Designing a Minibinder Against a Tick Transposon Protein

The target is a tick transposon protein from Ixodidae, and the sequence used may be only one domain of it: MLEATCADLAQKVKDHESRLLHLEQYSRNANVELKGIPYNATENLIDTVIKIGEKVGVPLEDADFESVHRVPTSNLTKKNIVVQFARRQKRDCFLENARTVRLKCSDIGFDSEEPFFVNEHLCRVP

The binder is a 63-residue minibinder, and this starting sequence is the first template: SDDYLSDEGYYYYEEGHNYLIRYLYDRILEAFGGDRASDETRRAIKRAANNAASVIMLELAAQ

Backbone model:
């Protein structure tokens, strides 16, 4: 009785831990990372990503995003941007199409021909 | 890699950011009509909350 109850609880804890890890990885599967876009404290990040969508042939609207934000990186002038899509299907379409376009900062309104990149946002797994 | 945060640090950064967006969105929405706000107003508020949360979180990370 007690031994069987303990085994059941231990299995439930393992299931919970596995589900938490899966959910963390799942949330990143709806993300992309933008690398090389110059930081500007007055930028409109959602508007910027919508402009990228136009360039890569993926129409986007505000409802497509959970968030769009800068992250601290070693490159203080071009901090990476993480785009959290509301739906993985839209993220996959955006990422797939972006791989077919050589994106440059002038495509989104900067006075610069330097490239920027759209990457998967992956967990580091040891 | 040019990542500044570990995977664990990044997880907490994202949670803090998502909380802050929701907080700012709700506070601003209350000031601009609440339940009666138009879809256009709600979109503008989302963009404002999103950008403000990004700036605030970066400033906190720089301290």

Every structure and every binding effect described here was computed, not measured at the bench.

The first mutant carried D to E at position 2, in the binder's N-terminal loop, where D2 formed a salt bridge with target K35. The predicted outcome was no real change in affinity, so the template stayed as it was. E2 kept no lasting contact with the target. Since losing the salt bridge cost so little, it probably contributed little to the predicted affinity.

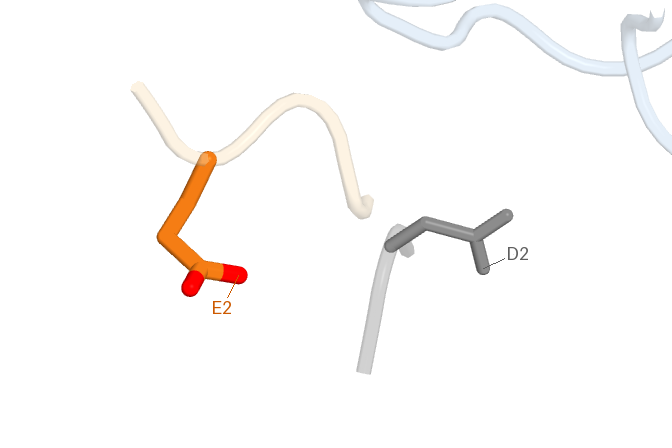
Close-up of D to E at position 2, old side chain gray and new one orange, with no target residue near enough to be drawn. Here and below, any dashes link polar atoms that lie close in one sampled model; the text follows the consensus of the predictions, so the two can differ.

The next mutant carried R to Q at position 47, in the binder's second helix. R47 made salt bridges with target D47 and D62 and packed against I46 and D62. The mutation was predicted to be detrimental to binding, and the template was kept. Q47 hydrogen-bonded to target N44 and D62 and lay against N44 and I46. The likely reason is charge: neutral Q cannot form a salt bridge with the two acids.

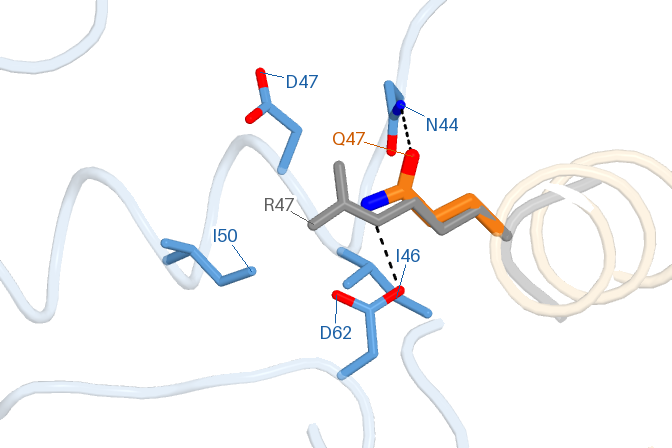
Close-up of R to Q at position 47, with target residues N44, I46, D47, I50 and D62.

L to I at position 58 came next, also in the second helix, where L58 packed against target Y39, R70, V71, P72 and K79. According to the prediction, this mutant bound worse than the template, which was retained. I58 kept four of those neighbors but lost Y39, and binder Y13 lost its packing on H69. I is as large as L but branches differently, so it probably filled this site less well.

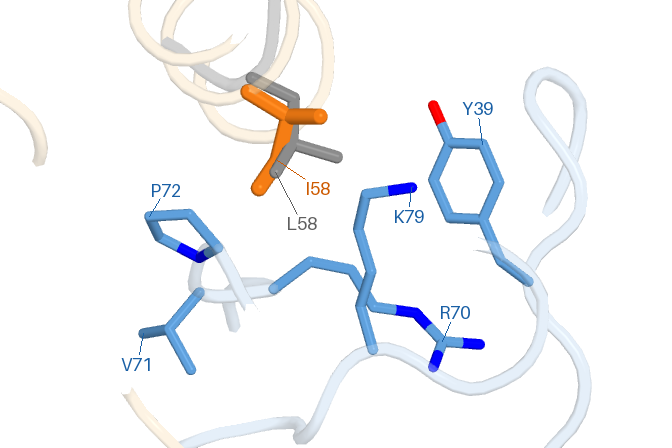
Close-up of L to I at position 58, with target residues Y39, R70, V71, P72 and K79.

Another mutant combined S to R at position 1 with R to Q at position 47. S1 had no lasting contact with the target, while R47 had the salt bridges and packing already described. Predicted affinity was greatly diminished, and neither mutation was kept. The model could not settle on a reliable placement, so there are no new contacts to interpret. R to Q alone had been predicted to cost less, but S to R was never tried alone, and its share remains uncertain.

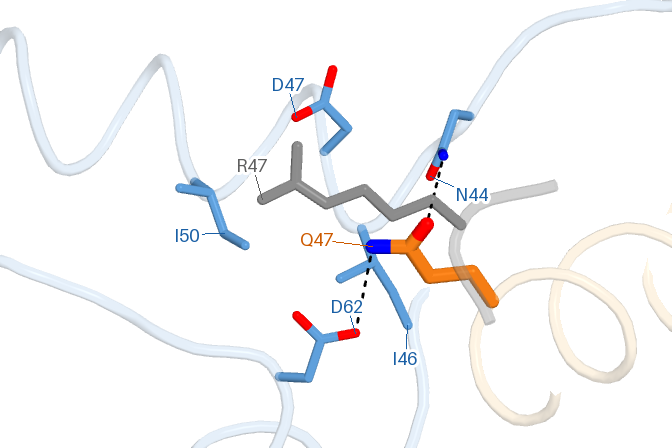
Close-up of R to Q at position 47 in the double mutant, with target residues N44, I46, D47, I50 and D62.

Y to I at position 4 changed a loop residue that packed against target P72 and T73. Relative to the template, the mutation was predicted to be beneficial, and I4 was carried forward. I4 packed against P72, T73 and S74, and its backbone hydrogen-bonded with that of P72. A plausible reason is that a compact aliphatic side chain suits this small patch better than a bulky aromatic ring.

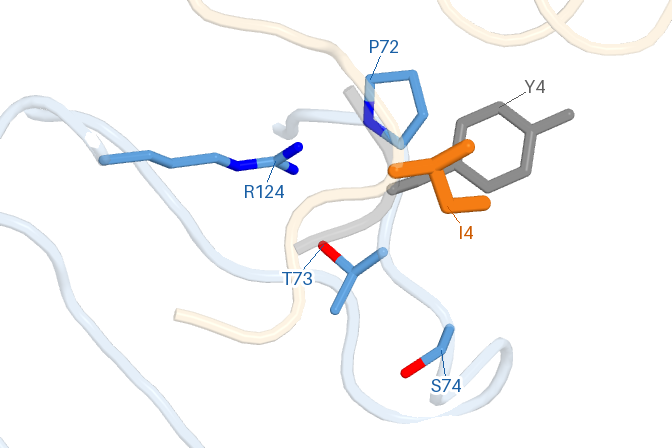
Close-up of Y to I at position 4, with target residues P72, T73, S74 and R124.

D to E at position 2 was then made in the new template. Here D2 had its salt bridge with target K35, packing on T73, a hydrogen bond to N80 and a backbone-to-backbone hydrogen bond with S74. Predicted outcome: affinity about the same, with D2 retained. E2 kept the K35 and S74 interactions but lost those with T73 and N80. The acidic group was preserved, which may be why the swap was tolerated.

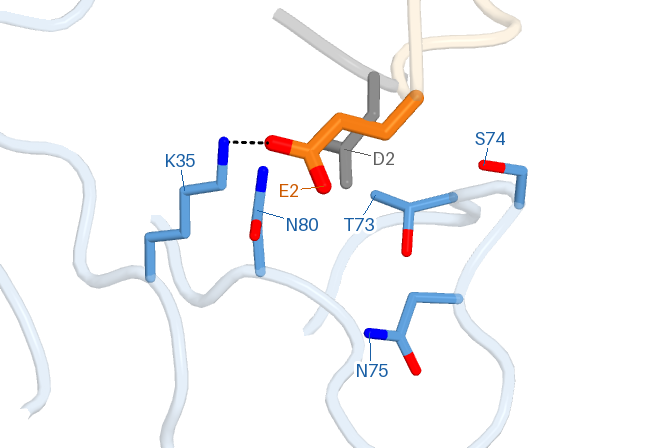
Close-up of D to E at position 2 in the template carrying I4, with target residues K35, T73, S74, N75 and N80.

S to N at position 54 fell in the second helix, where S54 packed against target H69 and its side chain hydrogen-bonded to the backbone of R70. It was predicted to be roughly neutral for binding, and S54 stayed. N54 kept both interactions and added packing on R70, while D2 lost its salt bridge with K35. Both side chains are small and polar, which probably explains why one could replace the other.

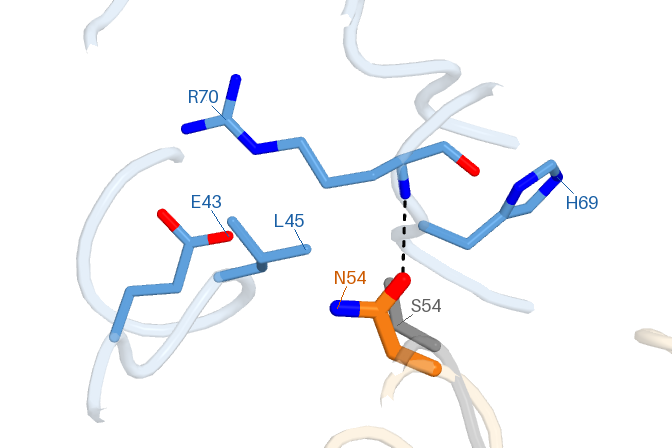
Close-up of S to N at position 54, with target residues E43, L45, H69 and R70.

K to P at position 46 altered another residue of the second helix. K46 packed against target I46, and its side chain hydrogen-bonded to the backbone of D62 and F65. The mutant was predicted to bind far worse than the template, so K46 was kept. No dependable pose emerged. P tends to disrupt helices and cannot replace K's hydrogen bonds, so either effect may have contributed.

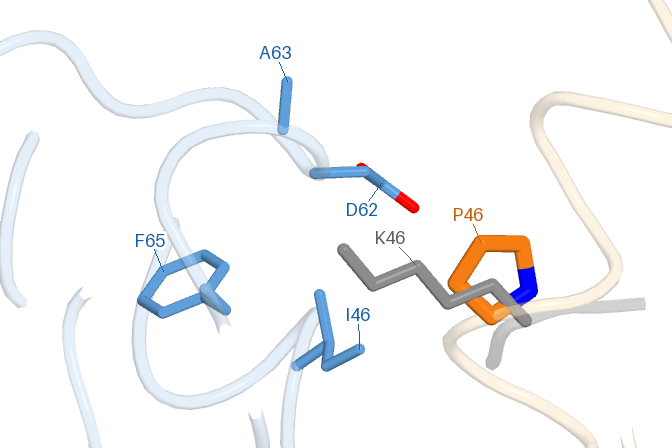
Close-up of K to P at position 46, laid onto the earlier design's pose, with target residues I46, D62, A63 and F65.

Y to Q at position 13 replaced an aromatic residue of the first helix that packed against target P72. Predicted affinity fell sharply relative to the template, and Y13 was kept. The model again gave no trustworthy placement. Q is polar and lacks the ring, so it probably could not replace the packing Y supplied.

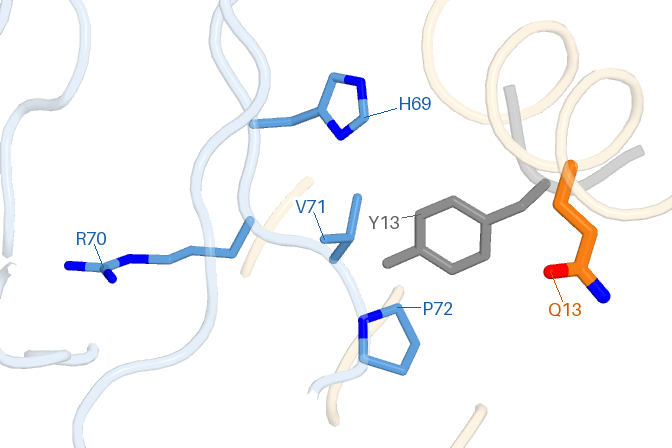
Close-up of Y to Q at position 13, laid onto the earlier design's pose, with target residues H69, R70, V71 and P72.

Y to E at position 13 tested the same site, with the same packing on target P72 at stake. This mutation, too, was likely to be strongly detrimental according to the prediction, and Y13 remained. Once more the pose was unreliable. As neutral Q had also failed, the lost aromatic ring is a simpler explanation than E's charge.

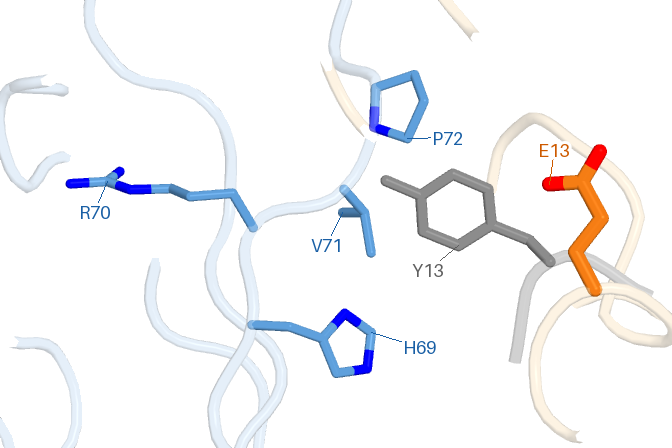
Close-up of Y to E at position 13, laid onto the earlier design's pose, with target residues H69, R70, V71 and P72.

A double mutant joined Y to F at position 10 with Y to R at position 11, both in the first helix. Y10 packed against target R28, V82 and H121, whereas Y11 had no lasting contact. The predicted outcome was a gain of affinity, and both mutations entered the template. F10 packed against V71, V82 and H121, and R11 formed a salt bridge with E24. Greasy packing and the new charge pair may both have helped, but the mutations were not separated.

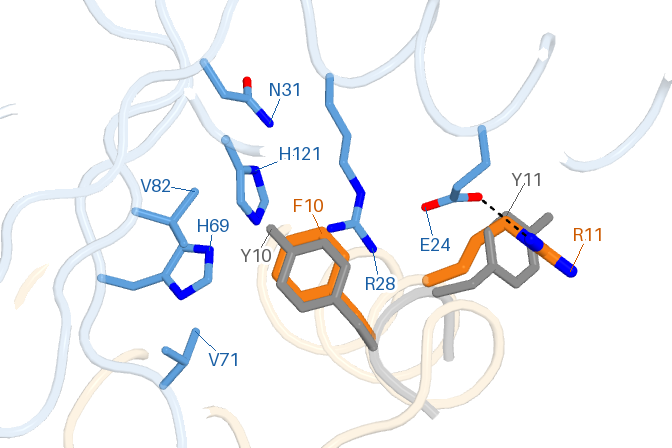
Close-up of Y to F at position 10 and Y to R at position 11, with target residues E24, R28, N31, H69, V71, V82 and H121.

E to Q at position 14 changed a first-helix residue that hydrogen-bonded to target H69 and packed against it. The mutation was predicted to be beneficial for binding, and Q14 joined the template. Q14 kept the hydrogen bond to H69 and packed against Q84, while binder N18 gained hydrogen bonds to S67 and Q84. A neutral amide may simply suit these polar neighbors better than a carboxylate.

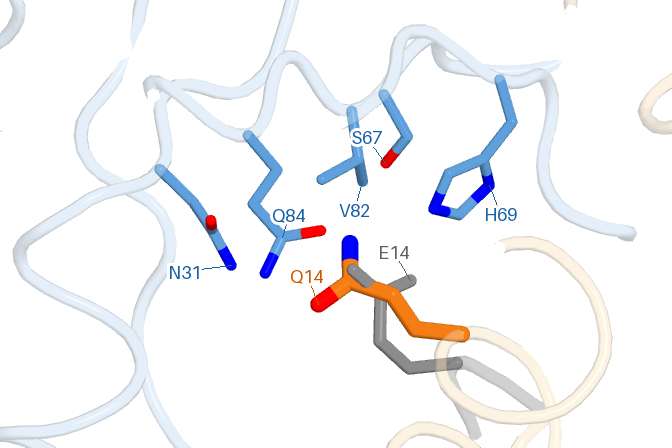
Close-up of E to Q at position 14, with target residues N31, S67, H69, V82 and Q84.

I to Y at position 4 restored the starting residue in the updated template. I4 packed against target P72 and T73, with backbone hydrogen bonds to P72 and R124. The prediction had this mutant binding worse than the template, so I4 stayed. Y4 made only fleeting contact with P72, T73 and R124. This agrees with the earlier swap in the opposite direction: the bulky ring seems a poorer fit here.

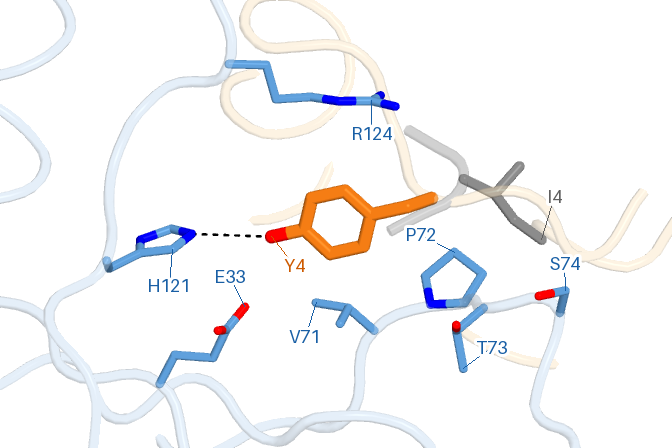
Close-up of I to Y at position 4, with target residues E33, V71, P72, T73, S74, H121 and R124.

D to E at position 2 was made again in this template, where D2 touched target K35, T73, S74 and N80 as before. Predicted affinity was essentially retained, and D2 was kept. E2 held on to T73 and the backbone of S74 but lost K35 and N80. As with the first mutant, the salt bridge appears dispensable in the model.

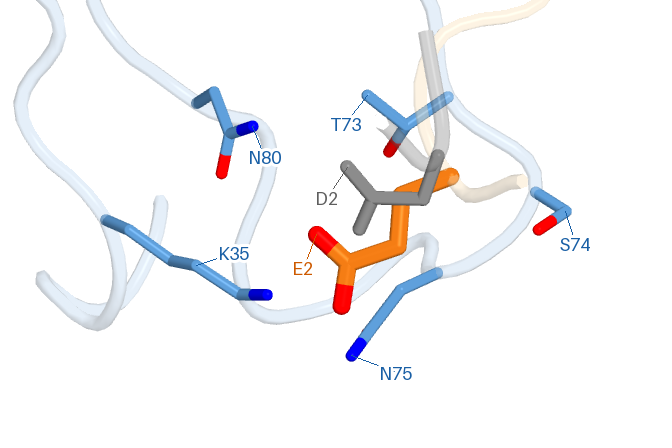
Close-up of D to E at position 2 in the template carrying Q14, with target residues K35, T73, S74, N75 and N80.

S to N at position 54 was also repeated, with S54 still packed against target H69 and hydrogen-bonded to the backbone of R70. Relative to the template, it was likely to be about neutral by prediction, and S54 remained. N54 preserved both interactions and again packed against R70. The shared small, polar character of the two residues fits this result as well.

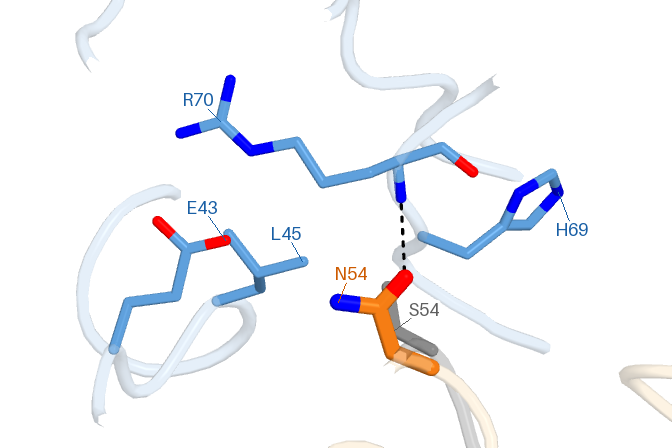
Close-up of S to N at position 54 in the template carrying Q14, with target residues E43, L45, H69 and R70.

I to M at position 21 changed a first-helix residue that packed against target S67. The predicted outcome was a gain of affinity, and M21 was carried forward. M21 still packed against S67. Elsewhere, binder V55 came to rest on A41, and the N51 side chain exchanged a hydrogen bond to the backbone of L45 for one to that of A41. These contacts do not clearly explain the gain.

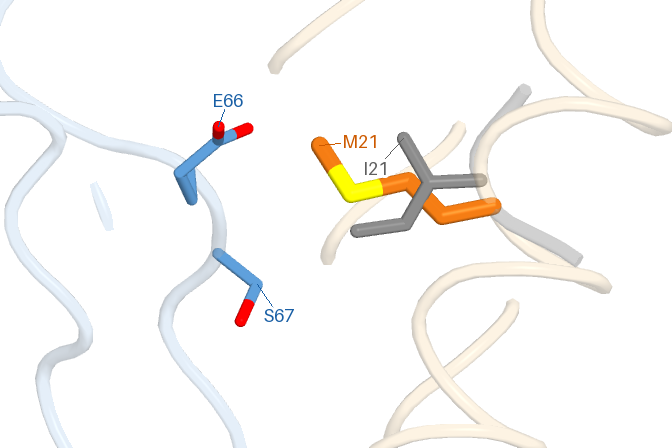
Close-up of I to M at position 21, with target residues E66 and S67.

Another double mutant combined I to Y at position 4 with F to Y at position 10. I4 packed against target P72 and T73 and paired with the P72 backbone; F10 packed against H69, V71, V82 and H121. Together the mutations were predicted to be detrimental to binding, and neither was kept. The pose shifted: Y4 packed against E33, Y10 hydrogen-bonded to E33, and D2 lost T73, S74 and N80. I to Y had already looked unfavorable alone, so the part played by F to Y is unresolved.

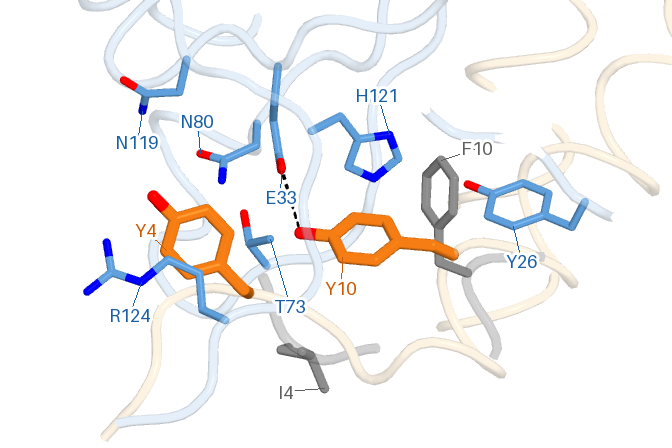
Close-up of I to Y at position 4 and F to Y at position 10, with target residues Y26, E33, T73, N80, N119, H121 and R124.

The overall best design was therefore the template carrying I4, F10, R11, Q14 and M21, with a predicted affinity far better than that of the starting sequence: SDDILSDEGFRYYQEGHNYLMRYLYDRILEAFGGDRASDETRRAIKRAANNAASVIMLELAAQ

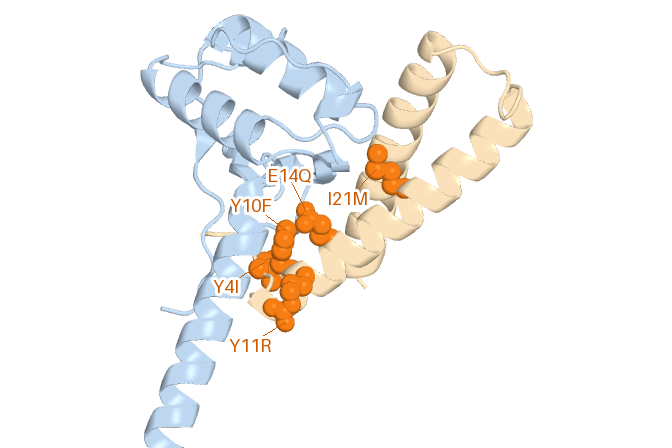
The whole final complex, target pale blue and binder pale orange, with the side chains that differ from the start as orange spheres.

What does this target want from a binder? On the first helix, the predictions favor an aromatic Y at position 13, against target H69, V71 and P72, and warn against Q or E there. They favor neutral Q over E at position 14, beside H69 and Q84, and M over I at position 21, though the reason for the latter is unclear. F10 and R11 were favorable as a pair, facing a greasy patch and the acidic E24 respectively; their separate worth is unknown.

On the second helix, the predictions favor a positive R at position 47, facing acidic D47 and D62, and L rather than I at position 58. K46 should not become P. Position 54 tolerates either S or N.

In the N-terminal loop, compact I is preferred to Y at position 4, against P72 and T73, while position 2 accepts D or E with little predicted difference. In short, the predictions favor matching charge where the target is acidic, keeping well-shaped greasy side chains around V71 and P72, and avoiding both polar replacements at position 13 and a bulky ring at position 4.